# Changing a nanobody against an OmpR/PhoB-type domain

The surface this nanobody covers on its target, a bacterial OmpR/PhoB-type domain-containing protein, runs from a charged N-terminal strand, across nonpolar side chains on the helices, to the C-terminal tail.

Target sequence: MNGREVKLTRKEFDLLADLLRNRGRVQRRERLLQRVWGYEYPGETRTVDVHVRRLRKKLGPPADDWIETVVGVGYRVRAGD

Starting nanobody: QVQLVESGGGLVQAGGSLRLSCAASGATSSILIMTWFRQAPGKEREFVAAVLWDAGLTTYLPSVKGRFTISRDNAKNTVYLQMSSLKPEDTAVYYCGGLSLTISITPTLYDYWGQGTQVTVSS

Folding the sequences together gives this model.
Amino acid sequence: MNGREVKLTRKEFDLLADLLRNRGRVQRRERLLQRVWGYEYPGETRTVDVHVRRLRKKLGPPADDWIETVVGVGYRVRAGD
Amino acid sequence: QVQLVESGGGLVQAGGSLRLSCAASGATSSILIMTWFRQAPGKEREFVAAVLWDAGLTTYLPSVKGRFTISRDNAKNTVYLQMSSLKPEDTAVYYCGGLSLTISITPTLYDYWGQGTQVTVSS
């Protein structure tokens, strides 16, 4: 058995933690940007999209299903089955 | 560190059932996701099923949905894959994988794998 290290950036981790903390509820891109990057962060909401894509890649196939894109709004980790 | 050991594979007739086990030991409280993958000869490793550790949220490969069930026994730190209605195309080595998350200076995911257990479904 082999443990392989996959580093998260601080923002990738904070985004994951925020989505999991709010599981079941749609999180708007602008709110995610504010909570994770700060309400004074001048960047675009596309920054959230890029980080979600990175998280999905690093977490693997389950993340594509569990982190839902709500088109035109934002993201949600699904509520449990 | 997390160690994973699979068991429960074997030879079974089409339509039969098997239950695979993945026993986790070590720093199991850091496990975020447990996953089953499979690899048939000459093919790439294929996702089968996963469970989000604390929430019980599951997902399945479409071709096994309804036939396979992933579950966890927290007391035993063991994840199961109950397989039913087995088909010859389910023949593969099945691997248990885990993602663990540690929070120290740098948040880090560790991708752990077992050695695999052979499942052979005869017609």

Numbering is sequential along each chain rather than by an antibody scheme. CDR3 lies along target residues Arg4 to Leu8 and reaches Phe13, while CDR2 covers target Trp66 and the tail. All structures and binding outcomes here are computed, not measured. Each mutant is compared with the parent sequence, the best design up to that point.

## Arginine in place of Leu109

Binder Leu109 makes a backbone hydrogen bond with target Val6 and nestles among Leu8, Lys58 and Leu59. Can arginine serve here?

The change is predicted to be very harmful, leaving no reliable binding geometry. A charged group probably suits this largely nonpolar site poorly.

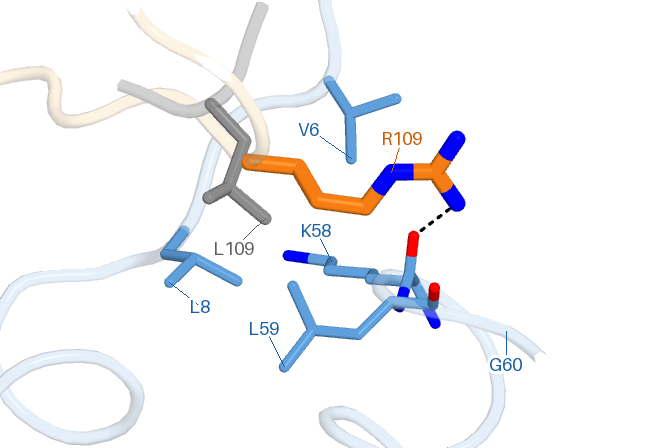
Arginine (orange) in place of Leu109 (gray), with target Val6, Leu8, Lys58 and Leu59 in blue. Dashes in these pictures mark polar contacts in a single prediction; some don't hold up in repeat predictions, and the text doesn't count them.

## Arginine in place of Tyr110

Binder Tyr110 rests against target Glu5. What does arginine do here?

The mutant ranks higher and becomes the parent sequence. Arg110 keeps the contact and adds a salt bridge to Glu5, the likely source of the gain.

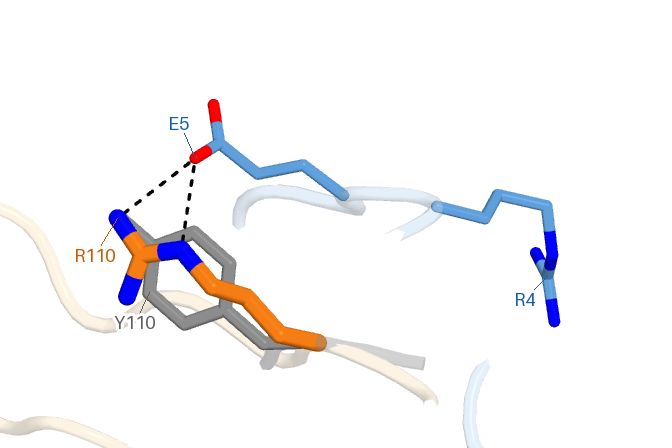
Arginine in place of Tyr110, with target Arg4 and Glu5.

## Methionine in place of Pro107

Binder Pro107 touches target Leu8, Arg10 and Phe13, bonding backbone to backbone with Leu8. Does its ring matter?

The change is predicted to be harmless, but brings no gain and is not kept. Methionine loses packing against Leu8 yet retains the backbone bond and the other contacts, which apparently suffice.

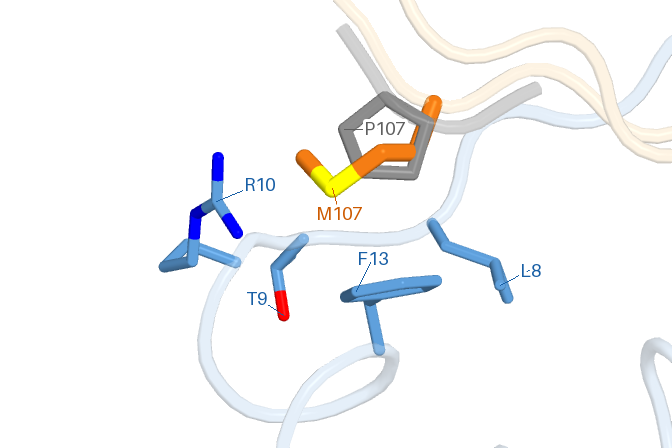
Methionine in place of Pro107, with target Leu8, Arg10 and Phe13.

## Isoleucine in place of Leu57, Leu109 and Arg110

Binder Leu57 touches target Trp66 and Arg78, Leu109 sits between target Leu8 and Leu59, and Arg110 pairs with Glu5. Can isoleucine replace all three?

The predicted loss is large, and the binder cannot be placed reliably. Isoleucine cannot form the salt bridge and may branch too near the backbone at 109, but neither effect is isolated.

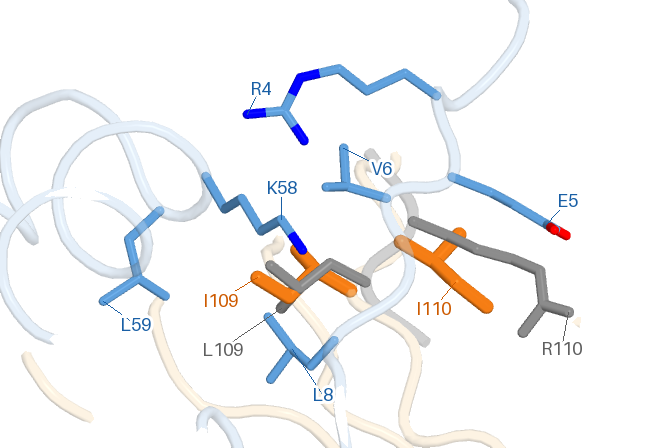
Isoleucine in place of Leu109 and Arg110, with target Glu5, Leu8 and Leu59.

## Proline in place of Leu52, phenylalanine in place of Leu101, isoleucine in place of Pro107

Binder Leu52 contacts target Trp66, while Leu101 and Pro107 meet target Phe13. Are other nonpolar residues equivalent?

This mutant ranks far lower, with no dependable model of the complex. Proline may distort CDR2, or phenylalanine may crowd Phe13.

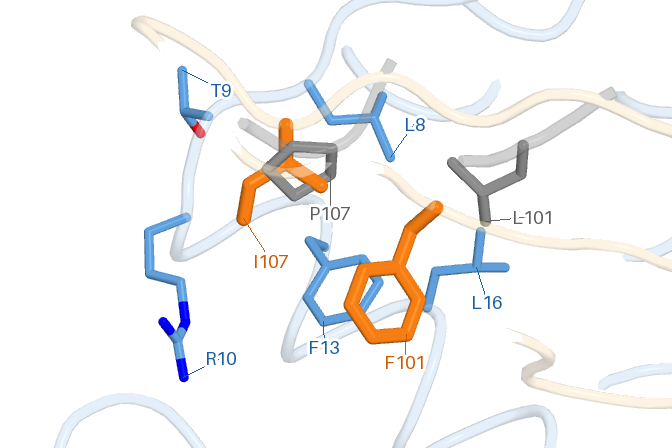
Isoleucine in place of Pro107 and phenylalanine in place of Leu101, with target Leu8 and Phe13.

## Histidine in place of Leu99, leucine in place of Thr108, glutamate in place of Asp111

Binder Leu99 touches target Leu59, Thr108 touches Glu5, and Asp111 forms a salt bridge with Arg4. How does this combination fare?

It is predicted to be harmful. The Glu5 contact and salt bridge survive, but His99 only grazes target Lys58 and Leu59, suggesting poorer nonpolar packing.

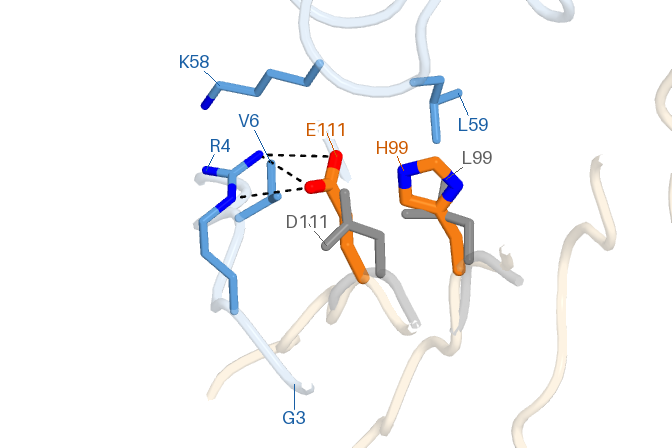
Glutamate in place of Asp111 and histidine in place of Leu99, with target Arg4 and Leu59.

## Tyrosine in place of Thr59 and Arg110, glutamine in place of Leu109

Binder Thr59 touches target Pro62 and Trp66 and hydrogen-bonds to Asp65. Leu109 and Arg110 hold the target's strand at Val6 and Glu5. What follows from replacing them?

The mutant ranks lower. The binder shifts, and Tyr59 reaches target Trp66, Arg78 and Gly80. Gln109 gives up leucine's packing and backbone bond, and the Glu5 salt bridge disappears; these losses probably outweigh the new contacts.

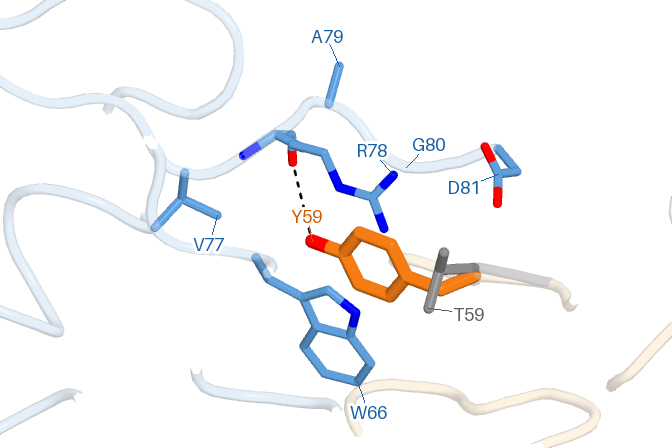
Tyrosine in place of Thr59, with target Trp66, Arg78 and Gly80 and the old binder overlaid on the new pose.

## Tyrosine in place of Thr59, alanine in place of Arg110, asparagine in place of Asp111

Binder Thr59 bonds to target Asp65, while Arg110 and Asp111 pair with target Glu5 and Arg4. What happens when all three change?

The result is a predicted gain and a new parent sequence. Both salt bridges vanish, but Tyr59 lies against target Trp66, Arg78 and Gly80 and hydrogen-bonds to the Arg78 backbone. The previous mutant has these contacts too, so they may pay off here because Leu109 remains.

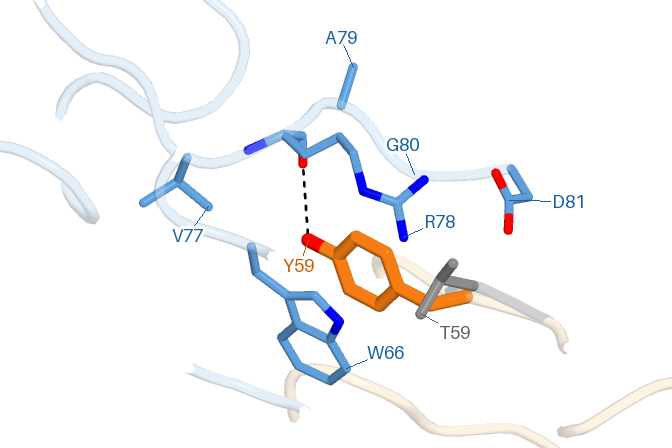
Tyrosine in place of Thr59, with target Trp66 and Val77 to Asp81 and the old binder overlaid on the new pose.

## Asparagine in place of Leu101, glutamate in place of Ser104, arginine in place of Asn111

Binder Leu101 meets target Phe13, Ser104 skims Arg10, and Asn111 bonds to the Gly3 backbone. Does a more polar CDR3 suit them?

The changes are predicted to be very harmful, and no trustworthy placement emerges. Phe13 may lose nonpolar cover, and target Arg4 and Lys58 may repel the new arginine.

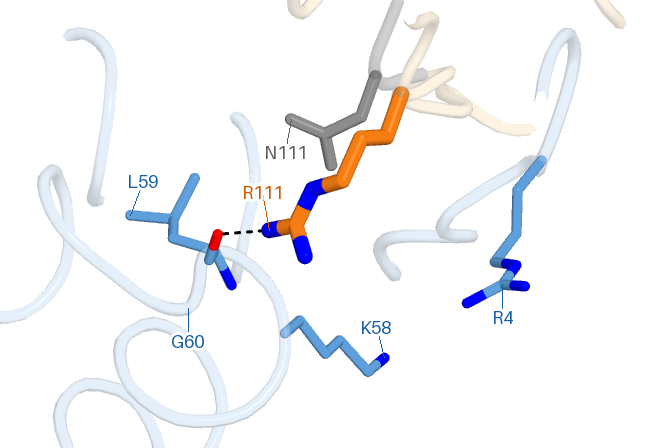
Arginine in place of Asn111, with target Arg4 and Lys58.

## Phenylalanine in place of Leu99 and Thr108, leucine in place of Ala110

Binder Leu99 now only brushes target Leu59, while Thr108 touches Glu5 and Ala110 touches Gly3. What does added bulk do?

It brings a large predicted loss. Phe99 meets target Leu59, Phe108 adds Lys7, Leu110 reaches Glu5, and the backbone bond of binder Asn111 moves from Gly3 to Arg4. These contacts do not readily explain the drop.

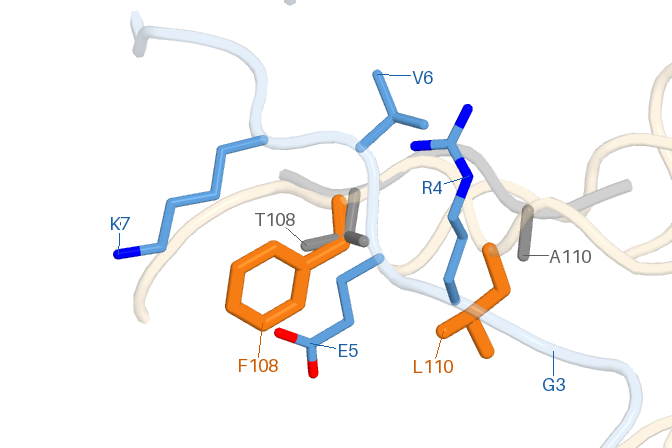
Phenylalanine in place of Thr108 and leucine in place of Ala110, with target Glu5 and Lys7.

## Tryptophan in place of Tyr59

Binder Tyr59 spans target Trp66, Arg78 and Gly80. Can a larger ring do the same?

The mutant ranks far lower. Tryptophan loses Trp66 and hydrogen-bonds to the backbone of target Ala79 instead of Arg78. Tyrosine's shape and hydroxyl seem better matched to this site.

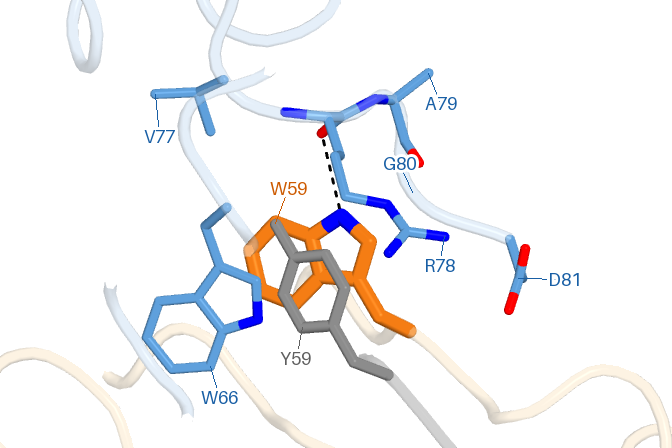
Tryptophan in place of Tyr59, with target Trp66, Arg78 and Ala79.

## Valine in place of Ala55, arginine in place of Ala110, histidine in place of Asn111

Binder Ala55 touches target Arg23, and both Ala110 and Asn111 contact target Gly3. How do larger residues fare?

They are predicted to be helpful, and this mutant becomes the parent sequence. Val55 keeps Arg23, and Arg110 restores the Glu5 salt bridge. His111 lies against target Arg4 and bonds to the backbones of Gly3, Arg4 and Lys58. Fuller engagement of the strand plausibly explains the gain, though the three changes share the credit.

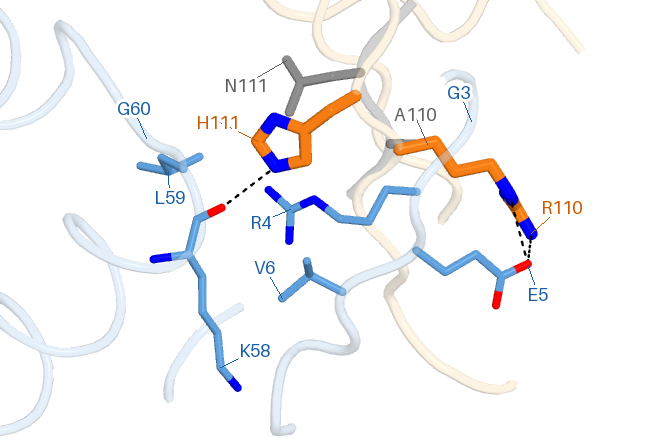
Histidine in place of Asn111 and arginine in place of Ala110, with target Arg4, Glu5 and Lys58.

## Methionine in place of Leu32, asparagine in place of Leu57, aspartate in place of His111

Binder Leu32 grazes target Leu16, Leu20 and Leu59, Leu57 touches Ala79, and His111 links the strand to Lys58. Is an acid preferable beside target Arg4?

The combination ranks far lower. Asp111 gains a salt bridge to Arg4 but lacks the Lys58 bond, and Asn57 trades packing for a hydrogen bond to the Ala79 backbone. Either exchange could be costly.

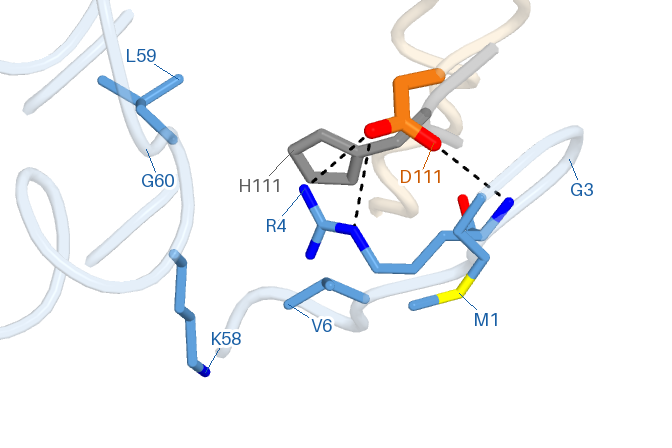
Aspartate in place of His111, with target Gly3, Arg4 and Lys58.

## Glycine in place of Leu32, valine in place of Ile105, arginine in place of His111

Binder Leu32 makes only glancing contacts, Ile105 skims target Arg10, and His111 lies against Arg4. Are these replacements tolerated?

A large loss is predicted, with the binder's position left uncertain. Arginine again faces positive neighbours, and glycine may loosen CDR1.

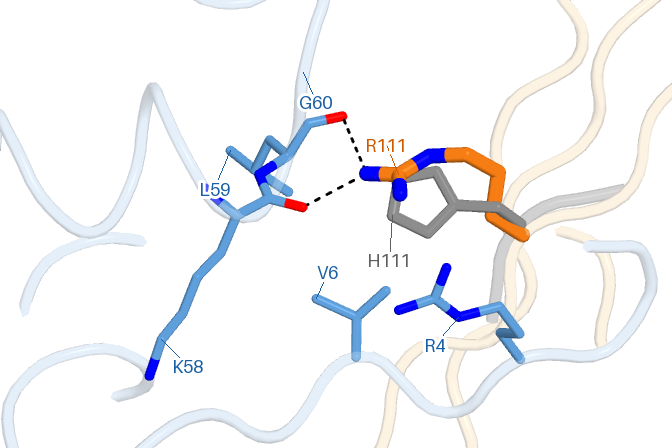
Arginine in place of His111, with target Arg4, Val6 and Lys58.

## Methionine in place of Leu52, valine in place of Ile103, phenylalanine in place of His111

Binder Leu52 touches target Trp66, Ile103 touches Phe13, and His111 bonds to Lys58. Are roughly similar shapes enough?

The changes are predicted to be very harmful. Met52 and Val103 keep those partners, and Phe111 holds the strand, but its ring cannot hydrogen-bond to Lys58. That may contribute, along with lost packing at target Leu8, Leu59 and Pro61.

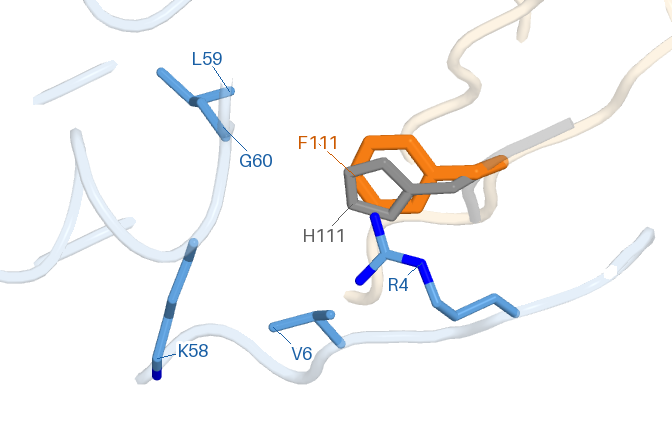
Phenylalanine in place of His111, with target Arg4 and Lys58.

## Aspartate in place of Leu57 and Pro107, serine in place of Thr58

Binder Leu57 touches target Ala79, Thr58 bonds to the Asp81 backbone, and Pro107 meets Leu8 and Phe13. How do added acids fare?

The mutant ranks far lower. Ser58 keeps its bond, and Asp57 and Asp107 form salt bridges with target Arg23 and Arg10. These may not repay the cost of stripping water from charges near nonpolar surface.

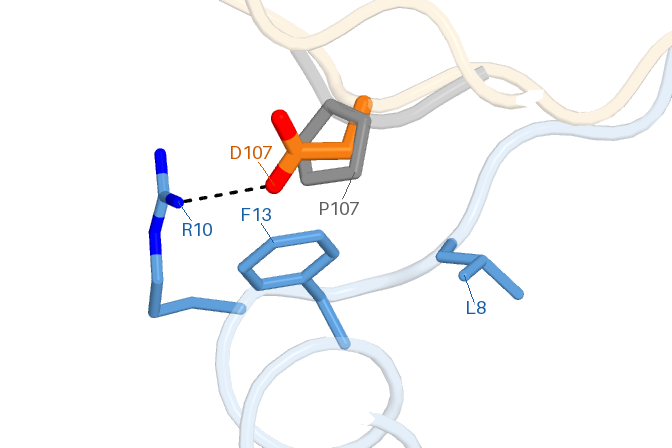
Aspartate in place of Pro107, with target Leu8, Arg10 and Phe13.

## What the target wants from a binder

The best design overall has valine in place of Ala55, tyrosine in place of Thr59, arginine in place of Tyr110 and histidine in place of Asp111. In the predictions it ranks far higher than the start.

Final nanobody: QVQLVESGGGLVQAGGSLRLSCAASGATSSILIMTWFRQAPGKEREFVAAVLWDVGLTYYLPSVKGRFTISRDNAKNTVYLQMSSLKPEDTAVYYCGGLSLTISITPTLRHYWGQGTQVTVSS

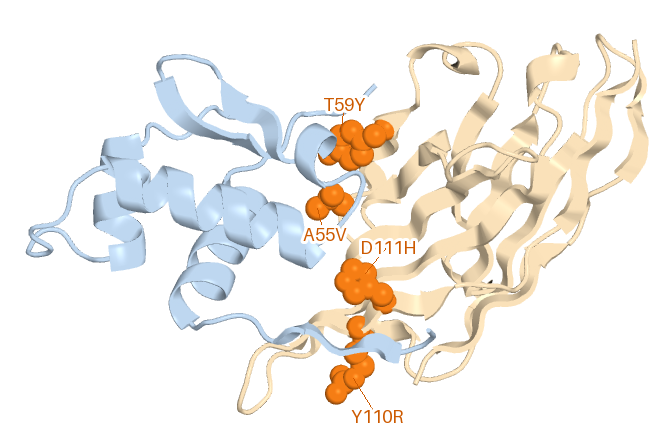
The final complex, with the target pale blue, the binder pale orange and side chains that differ from the start as orange spheres.

The predictions favor a CDR3 that pairs its backbone with the target's N-terminal strand and places Leu109 against target Leu8 and Leu59. They favor arginine at binder position 110, opposite target Glu5, although one improved mutant does without it. Histidine appears to suit 111 by reaching the target's Lys58 backbone, but it is never tested alone. In CDR2, they favor Tyr59 spanning target Trp66 and the tail. Nonpolar binder residues complete the interface: Ile33 and Leu52 cover Trp66, while Leu101, Ile103 and Pro107 cover Phe13, with methionine tolerated at 107.

The clearest things to avoid are arginine at 109 and tryptophan at 59. Combined changes also argue, less directly, against other replacements of Leu109, arginine at 111, added bulk across 99, 108 and 110, and acids at 57 and 107, even when those acids make new salt bridges.